# Exploring substitutions in a minibinder against a DinB-like protein

The target is a DinB-like domain-containing protein from Cytophagales.

Target sequence: MRVEVDRITSLLTAIYDGEAWHGPSTQEILTGITPEMAVFRPSPTVHNIAELAVHLTNWRIFVLEKLTDSVSFDIILNSEADWSVINELTDDKWQEILDNLQETQEELVETLGRISSHKLNDQVPGRRYNYYTLLHGMLHHEAYHSGQMAHLKKMLV

Starting minibinder: LPVVRLSKREIKFAIRVARQIAKKEGITDPDEILRIYEELVARHFGVLPPEEEKREVRRVFEAYQ

All structures and binding effects described here are computed predictions, not experimental findings.

## Mutant 1: H44R and F45L

The predicted interaction of the H44R/F45L mutant loses much strength against the starting design, which remains the template, the best design so far. In binder helix 2, His44 hydrogen-bonds to the backbone of target Asp74, while Phe45 rests on target Val71 and Phe73. The mutant has no reliable pose, perhaps because this target loop prefers rings.

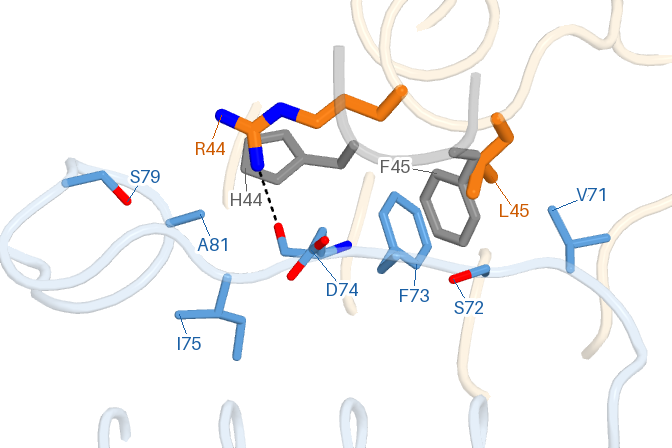
H44R and F45L near target Val71, Phe73 and Asp74, with old side chains gray, new ones orange and target residues blue. These views use one predicted model apiece and draw its polar contacts as dashes; some don't hold up in repeat predictions, and the text doesn't count them.

## Mutant 2: H44F and L48R

The binder bearing H44F and L48R is predicted to stick better than the template. Phe44 trades the histidine's contacts for backbone hydrogen bonds with target Ser72 and Phe73 and packing against Phe73, Asp74 and Ala81. Elsewhere, binder Gln20 gains a hydrogen bond to target Val85, and binder Arg9 loses one to target Thr68.

Binder loop position 48 makes no lasting contact before or after, so the more hydrophobic ring is the likelier cause, though it is not tested alone. Both substitutions enter the template.

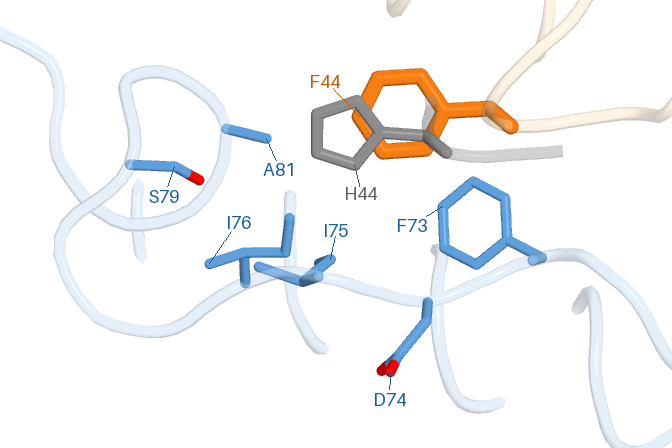
H44F beside target Phe73, Asp74 and Ala81.

## Mutant 3: R16F and R19Y

Modelling R16F with R19Y suggests far poorer binding. In binder helix 1, Arg16 hydrogen-bonds to target Asn58, and Arg19 lies near the like-charged target Lys93. No dependable pose emerges. Phenylalanine cannot supply that hydrogen bond, which may outweigh any relief from repulsion.

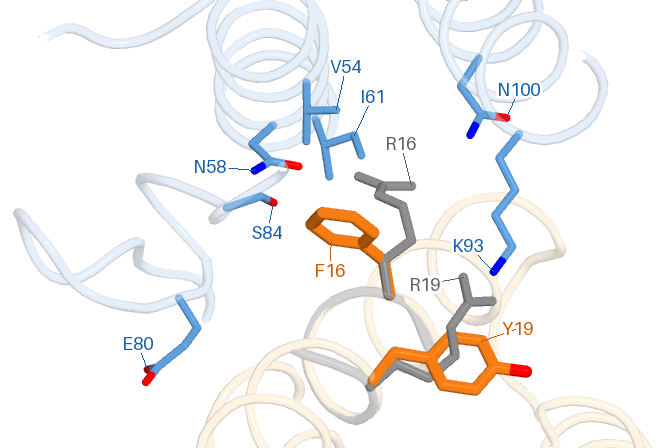
R16F and R19Y laid onto the template's pose, near target Asn58 and Lys93.

## Mutant 4: E10Y and K12Q

Carrying E10Y and K12Q, the binder forms a far weaker predicted interaction than the template. These helix 1 substitutions remove a negative charge near target Glu65, but also the lysine that salt-bridges target Glu103 and hydrogen-bonds to Asn100. Losing the bridge may be costly, although the new contacts are uncertain.

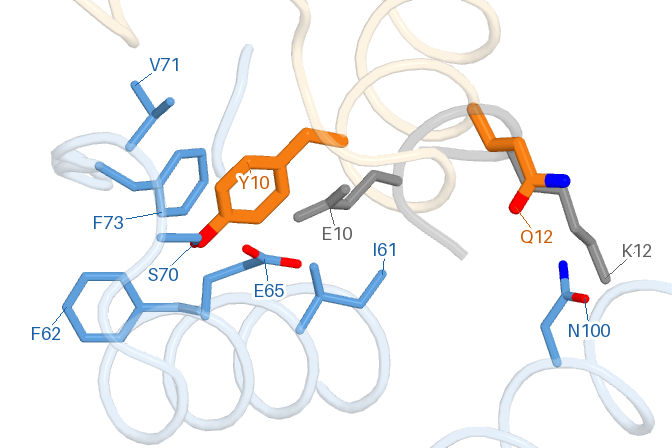
E10Y and K12Q with target Glu65, Phe73 and Asn100.

## Mutant 5: K12M and Q20Y

For K12M with Q20Y, the prediction is greatly weakened binding relative to the template. Methionine cannot keep the salt bridge to target Glu103. Further along helix 1, tyrosine may be too bulky where Gln20 fits against target Glu80 and Ser84 and bonds to the Val85 backbone. The mutant cannot be placed reliably.

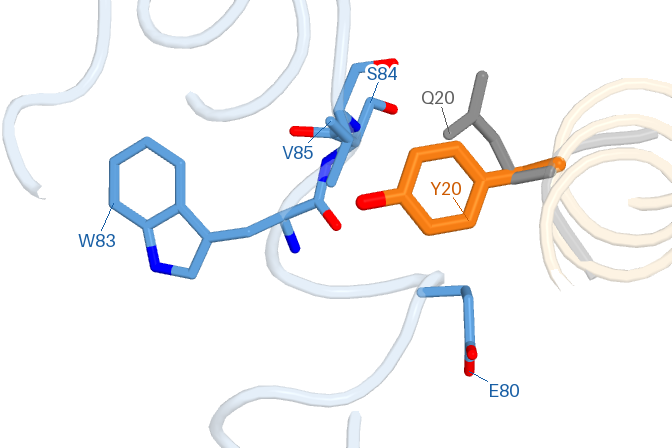
Q20Y laid onto the template's pose, beside target Glu80, Ser84 and Val85.

## Mutant 6: R16K and F44S

In predicted binding, the R16K/F44S mutant is severely impaired. Lysine keeps the charge but may not reach target Asn58 as arginine does, while serine gives up the ring that lies against target Phe73. The pose is unresolved, and either loss could be responsible.

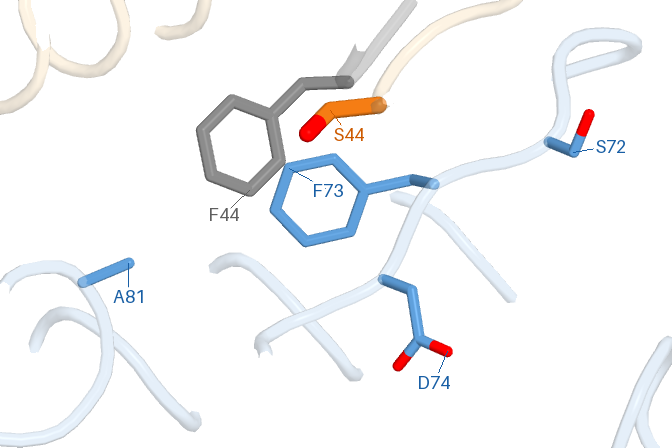
F44S beside target Ser72, Phe73, Asp74 and Ala81.

## Mutant 7: V17F and K24F

The modelled interaction of the V17F/K24F mutant loses much strength against the template. In helix 1, Val17 nestles against target Glu80 and Ala81, and Lys24 pairs with that same glutamate. Phenylalanines plausibly crowd the first site and cannot form the salt bridge at the second, but no trustworthy pose confirms this.

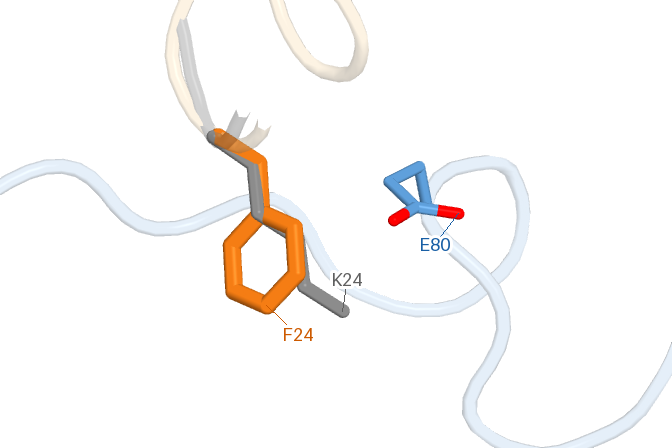
K24F laid onto the template's pose, near target Glu80.

## Mutant 8: F13W and F44R

The binder bearing F13W and F44R is expected to stick far worse than the template. Phe13, in helix 1, sits among target Asn58, Ile61, Phe73 and Ala81. Tryptophan may overfill this site, while arginine replaces binder Phe44's nonpolar packing surface with a charged chain. Where either settles is unclear.

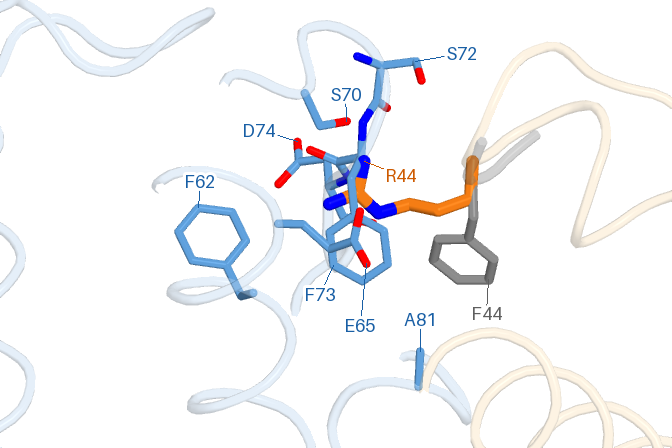
F44R laid onto the template's pose, near target Ser72, Phe73 and Asp74.

## Mutant 9: R9Y and F13T

Evaluating R9Y with F13T suggests much poorer predicted binding. In helix 1, Arg9 salt-bridges target Glu65 and Glu107 and leans on Ile61 and Leu64. Tyrosine drops the charge, and threonine is probably too small to replace binder Phe13. No convincing pose results, and the two effects cannot be separated here.

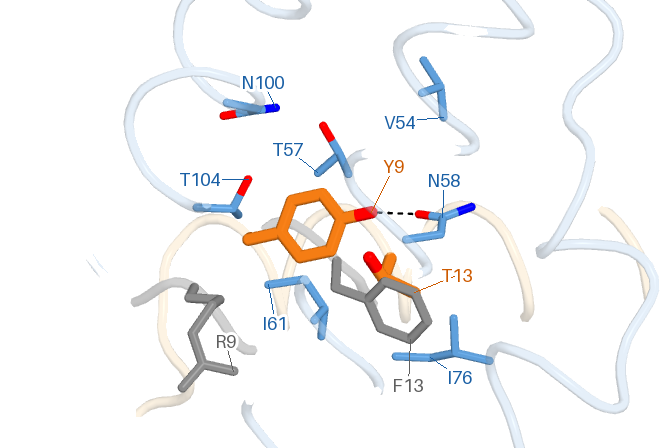
R9Y and F13T with target Asn58, Ile61 and Thr104.

## Mutant 10: F13V and V17A

Carrying F13V and V17A, the binder forms a computed interaction far weaker than the template's. Both side chains shrink, probably leaving gaps against target Ile61, Phe73 and Ala81, though the new arrangement is uncertain. Hydrophobic character alone appears insufficient.

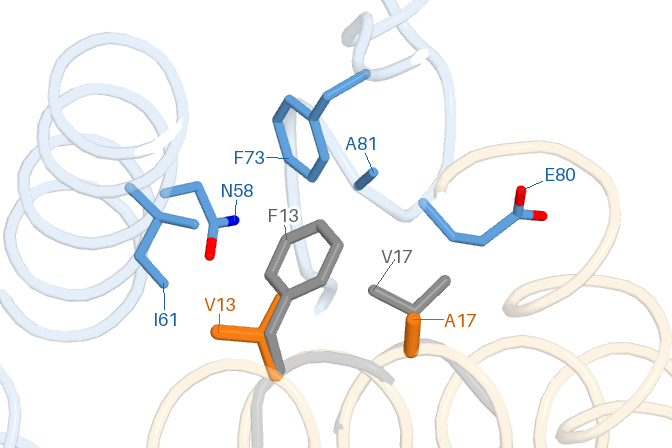
F13V and V17A laid onto the template's pose, near target Ile61, Phe73 and Ala81.

## Mutant 11: E10N and F13H

For E10N with F13H, predicted binding is sharply weakened relative to the template. Asparagine removes the like charge beside target Glu65, but histidine brings a smaller, more polar ring to the site lined by target Ile61 and Phe73. That mismatch may dominate, although there is no firm pose to inspect.

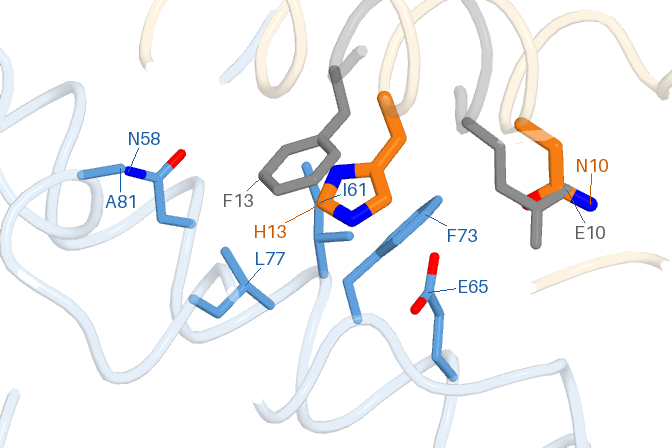
F13H and E10N with target Ile61, Glu65 and Phe73.

## Mutant 12: R9Y and K23L

In modelled binding, the R9Y/K23L mutant is improved. Tyr9 gives up arginine's salt bridges yet still lies against target Ile61, Leu64 and Glu107, a partly hydrophobic patch that may suit a ring. Later in helix 1, Lys23 only grazes target Val85, and leucine makes no persistent contact.

Both substitutions join the template. Since R9Y is tolerated here, F13T becomes the likelier culprit in mutant 9.

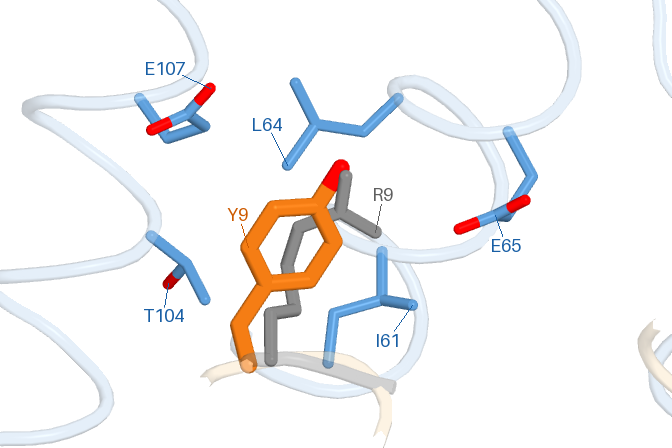
R9Y beside target Ile61, Leu64, Glu65 and Glu107.

## Mutant 13: E53I and Y64S

The predicted interaction of the E53I/Y64S mutant gains strength over the template. Both positions lie in binder helix 3. Residue 53 has no stable target contact in either form, and serine loses the packing of Tyr64 against target Lys93. The contacts do not explain the gain. Both substitutions are carried forward.

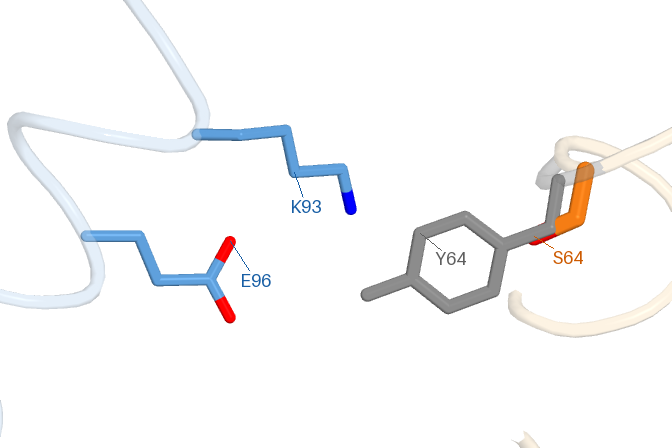
Y64S near target Lys93 and Glu96.

## Mutant 14: Y9S and V17L

The binder bearing Y9S and V17L is predicted to stick much worse than the template. Ser9 hydrogen-bonds to target Glu107 but abandons Ile61 and Leu64. Binder Leu17 keeps valine's partners, yet its neighbours Gln20 and Ile21 lose touch with target Glu80, and the hydrogen bond to target Val85 disappears. A new salt bridge from binder Arg19 to target Glu96 apparently cannot compensate.

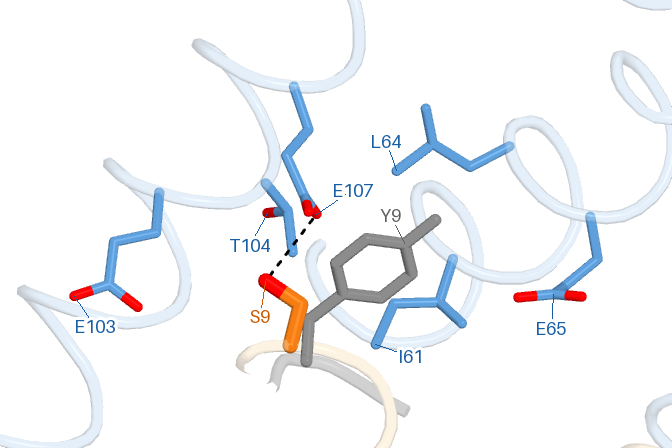
Y9S beside target Ile61, Leu64 and Glu107.

## Mutant 15: F13Y and R19Y

Modelling F13Y with R19Y suggests far poorer binding, with no settled pose. A hydroxyl at position 13 may fit badly against target Ile61 and Phe73. However, R19Y, which removes the charge near target Lys93, also appears in mutant 3 and could be harmful in both.

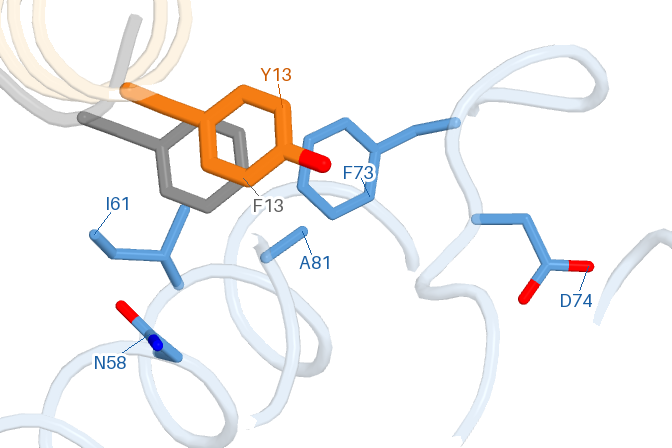
F13Y among target Asn58, Ile61, Phe73 and Ala81.

## Mutant 16: Y9G and R19Y

Carrying Y9G and R19Y, the binder forms a much weaker predicted interaction than the template. Glycine has no side chain to cover target Ile61 and Leu64, and it tends to destabilize helices. The pose is undetermined, and R19Y again clouds the attribution.

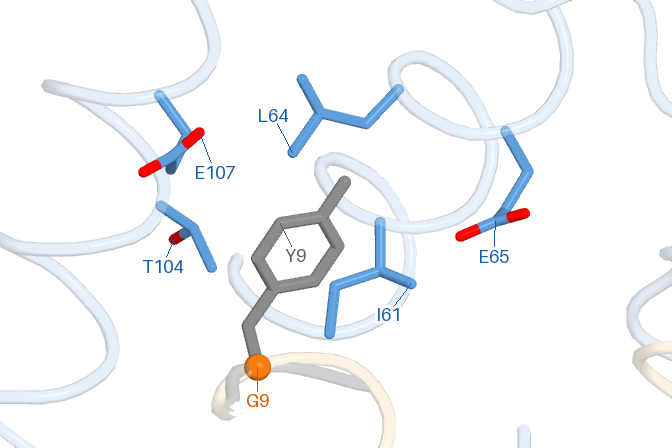
Y9G laid onto the template's pose, near target Ile61, Leu64 and Glu107.

## Mutant 17: Y9F and Q20H

For Y9F with Q20H, the prediction is greatly weakened binding relative to the template. Phenylalanine keeps the ring that meets target Ile61 and Leu64, losing only the hydroxyl. Histidine may miss glutamine's hydrogen bond to target Val85. No clear pose emerges, and either modest change could matter.

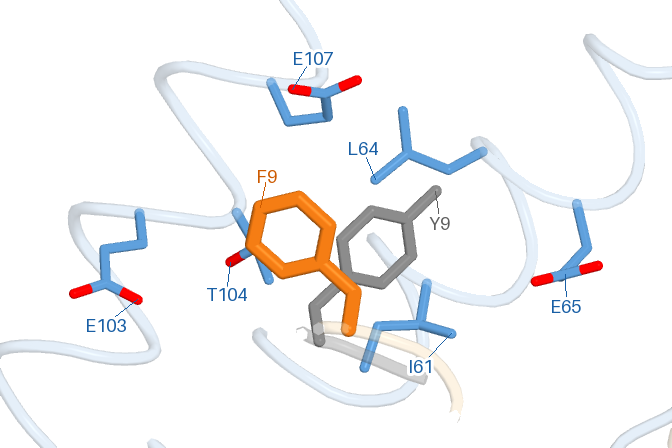
Y9F beside target Ile61, Leu64 and Glu107.

## Mutant 18: S7K and A14V

In computed binding, the S7K/A14V mutant is improved. Binder loop residue Ser7 has no lasting contact, and lysine only brushes target Thr68. Position 14 in helix 1 makes no consistent contact as alanine or valine, so the interface offers little explanation. Both substitutions are kept.

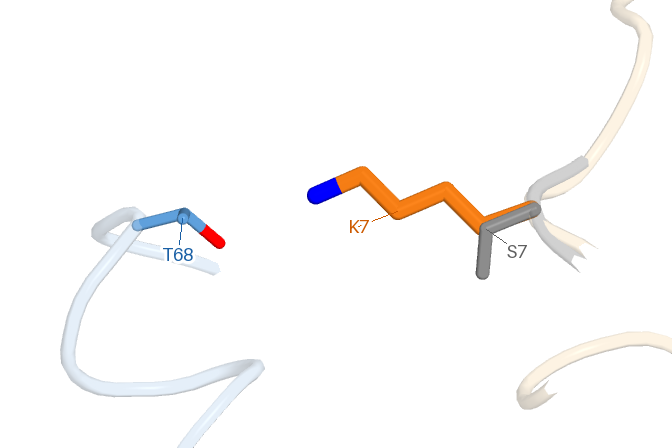
S7K near target Thr68.

## The resulting design

Mutant 18 is the best design overall, with far better predicted binding than the start and a confidently modelled interface. It carries S7K, R9Y, A14V, K23L, H44F, L48R, E53I and Y64S.

Final sequence: LPVVRLKKYEIKFVIRVARQIALKEGITDPDEILRIYEELVARFFGVRPPEEIKREVRRVFEASQ

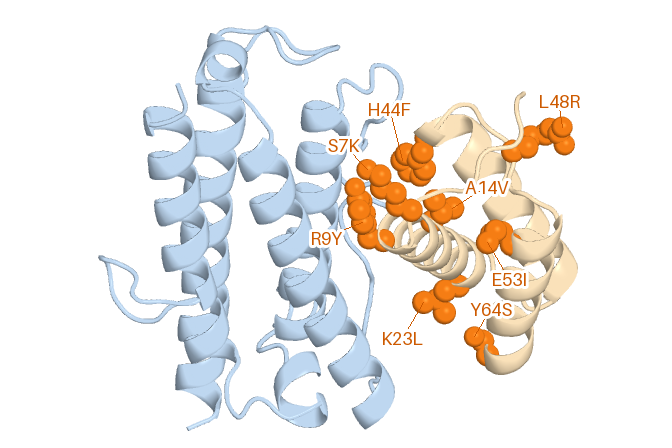
The final complex, with the target pale blue, the binder pale orange and side chains that differ from the start as orange spheres.

## What this target wants from a binder

The predictions favor aromatic packing: binder Tyr9 against target Ile61 and Leu64, binder Phe13 against target Ile61 and Phe73, and binder Phe44 and Phe45 around that same Phe73. Near target Glu80, they favor the binder's compact Val17 and aliphatic Ile21. Polar links complete the interface, with binder Lys12 and Lys24 pairing with target Glu103 and Glu80, and binder Arg16 and Gln20 hydrogen-bonding to target Asn58 and the Val85 backbone, respectively.

The predictions disfavor mutants that replace binder Phe13, put a tiny residue at 9, put serine or arginine at 44, resize Val17, introduce Tyr19 or disturb those polar links. Because every substitution comes paired with another, each single-position preference remains an inference.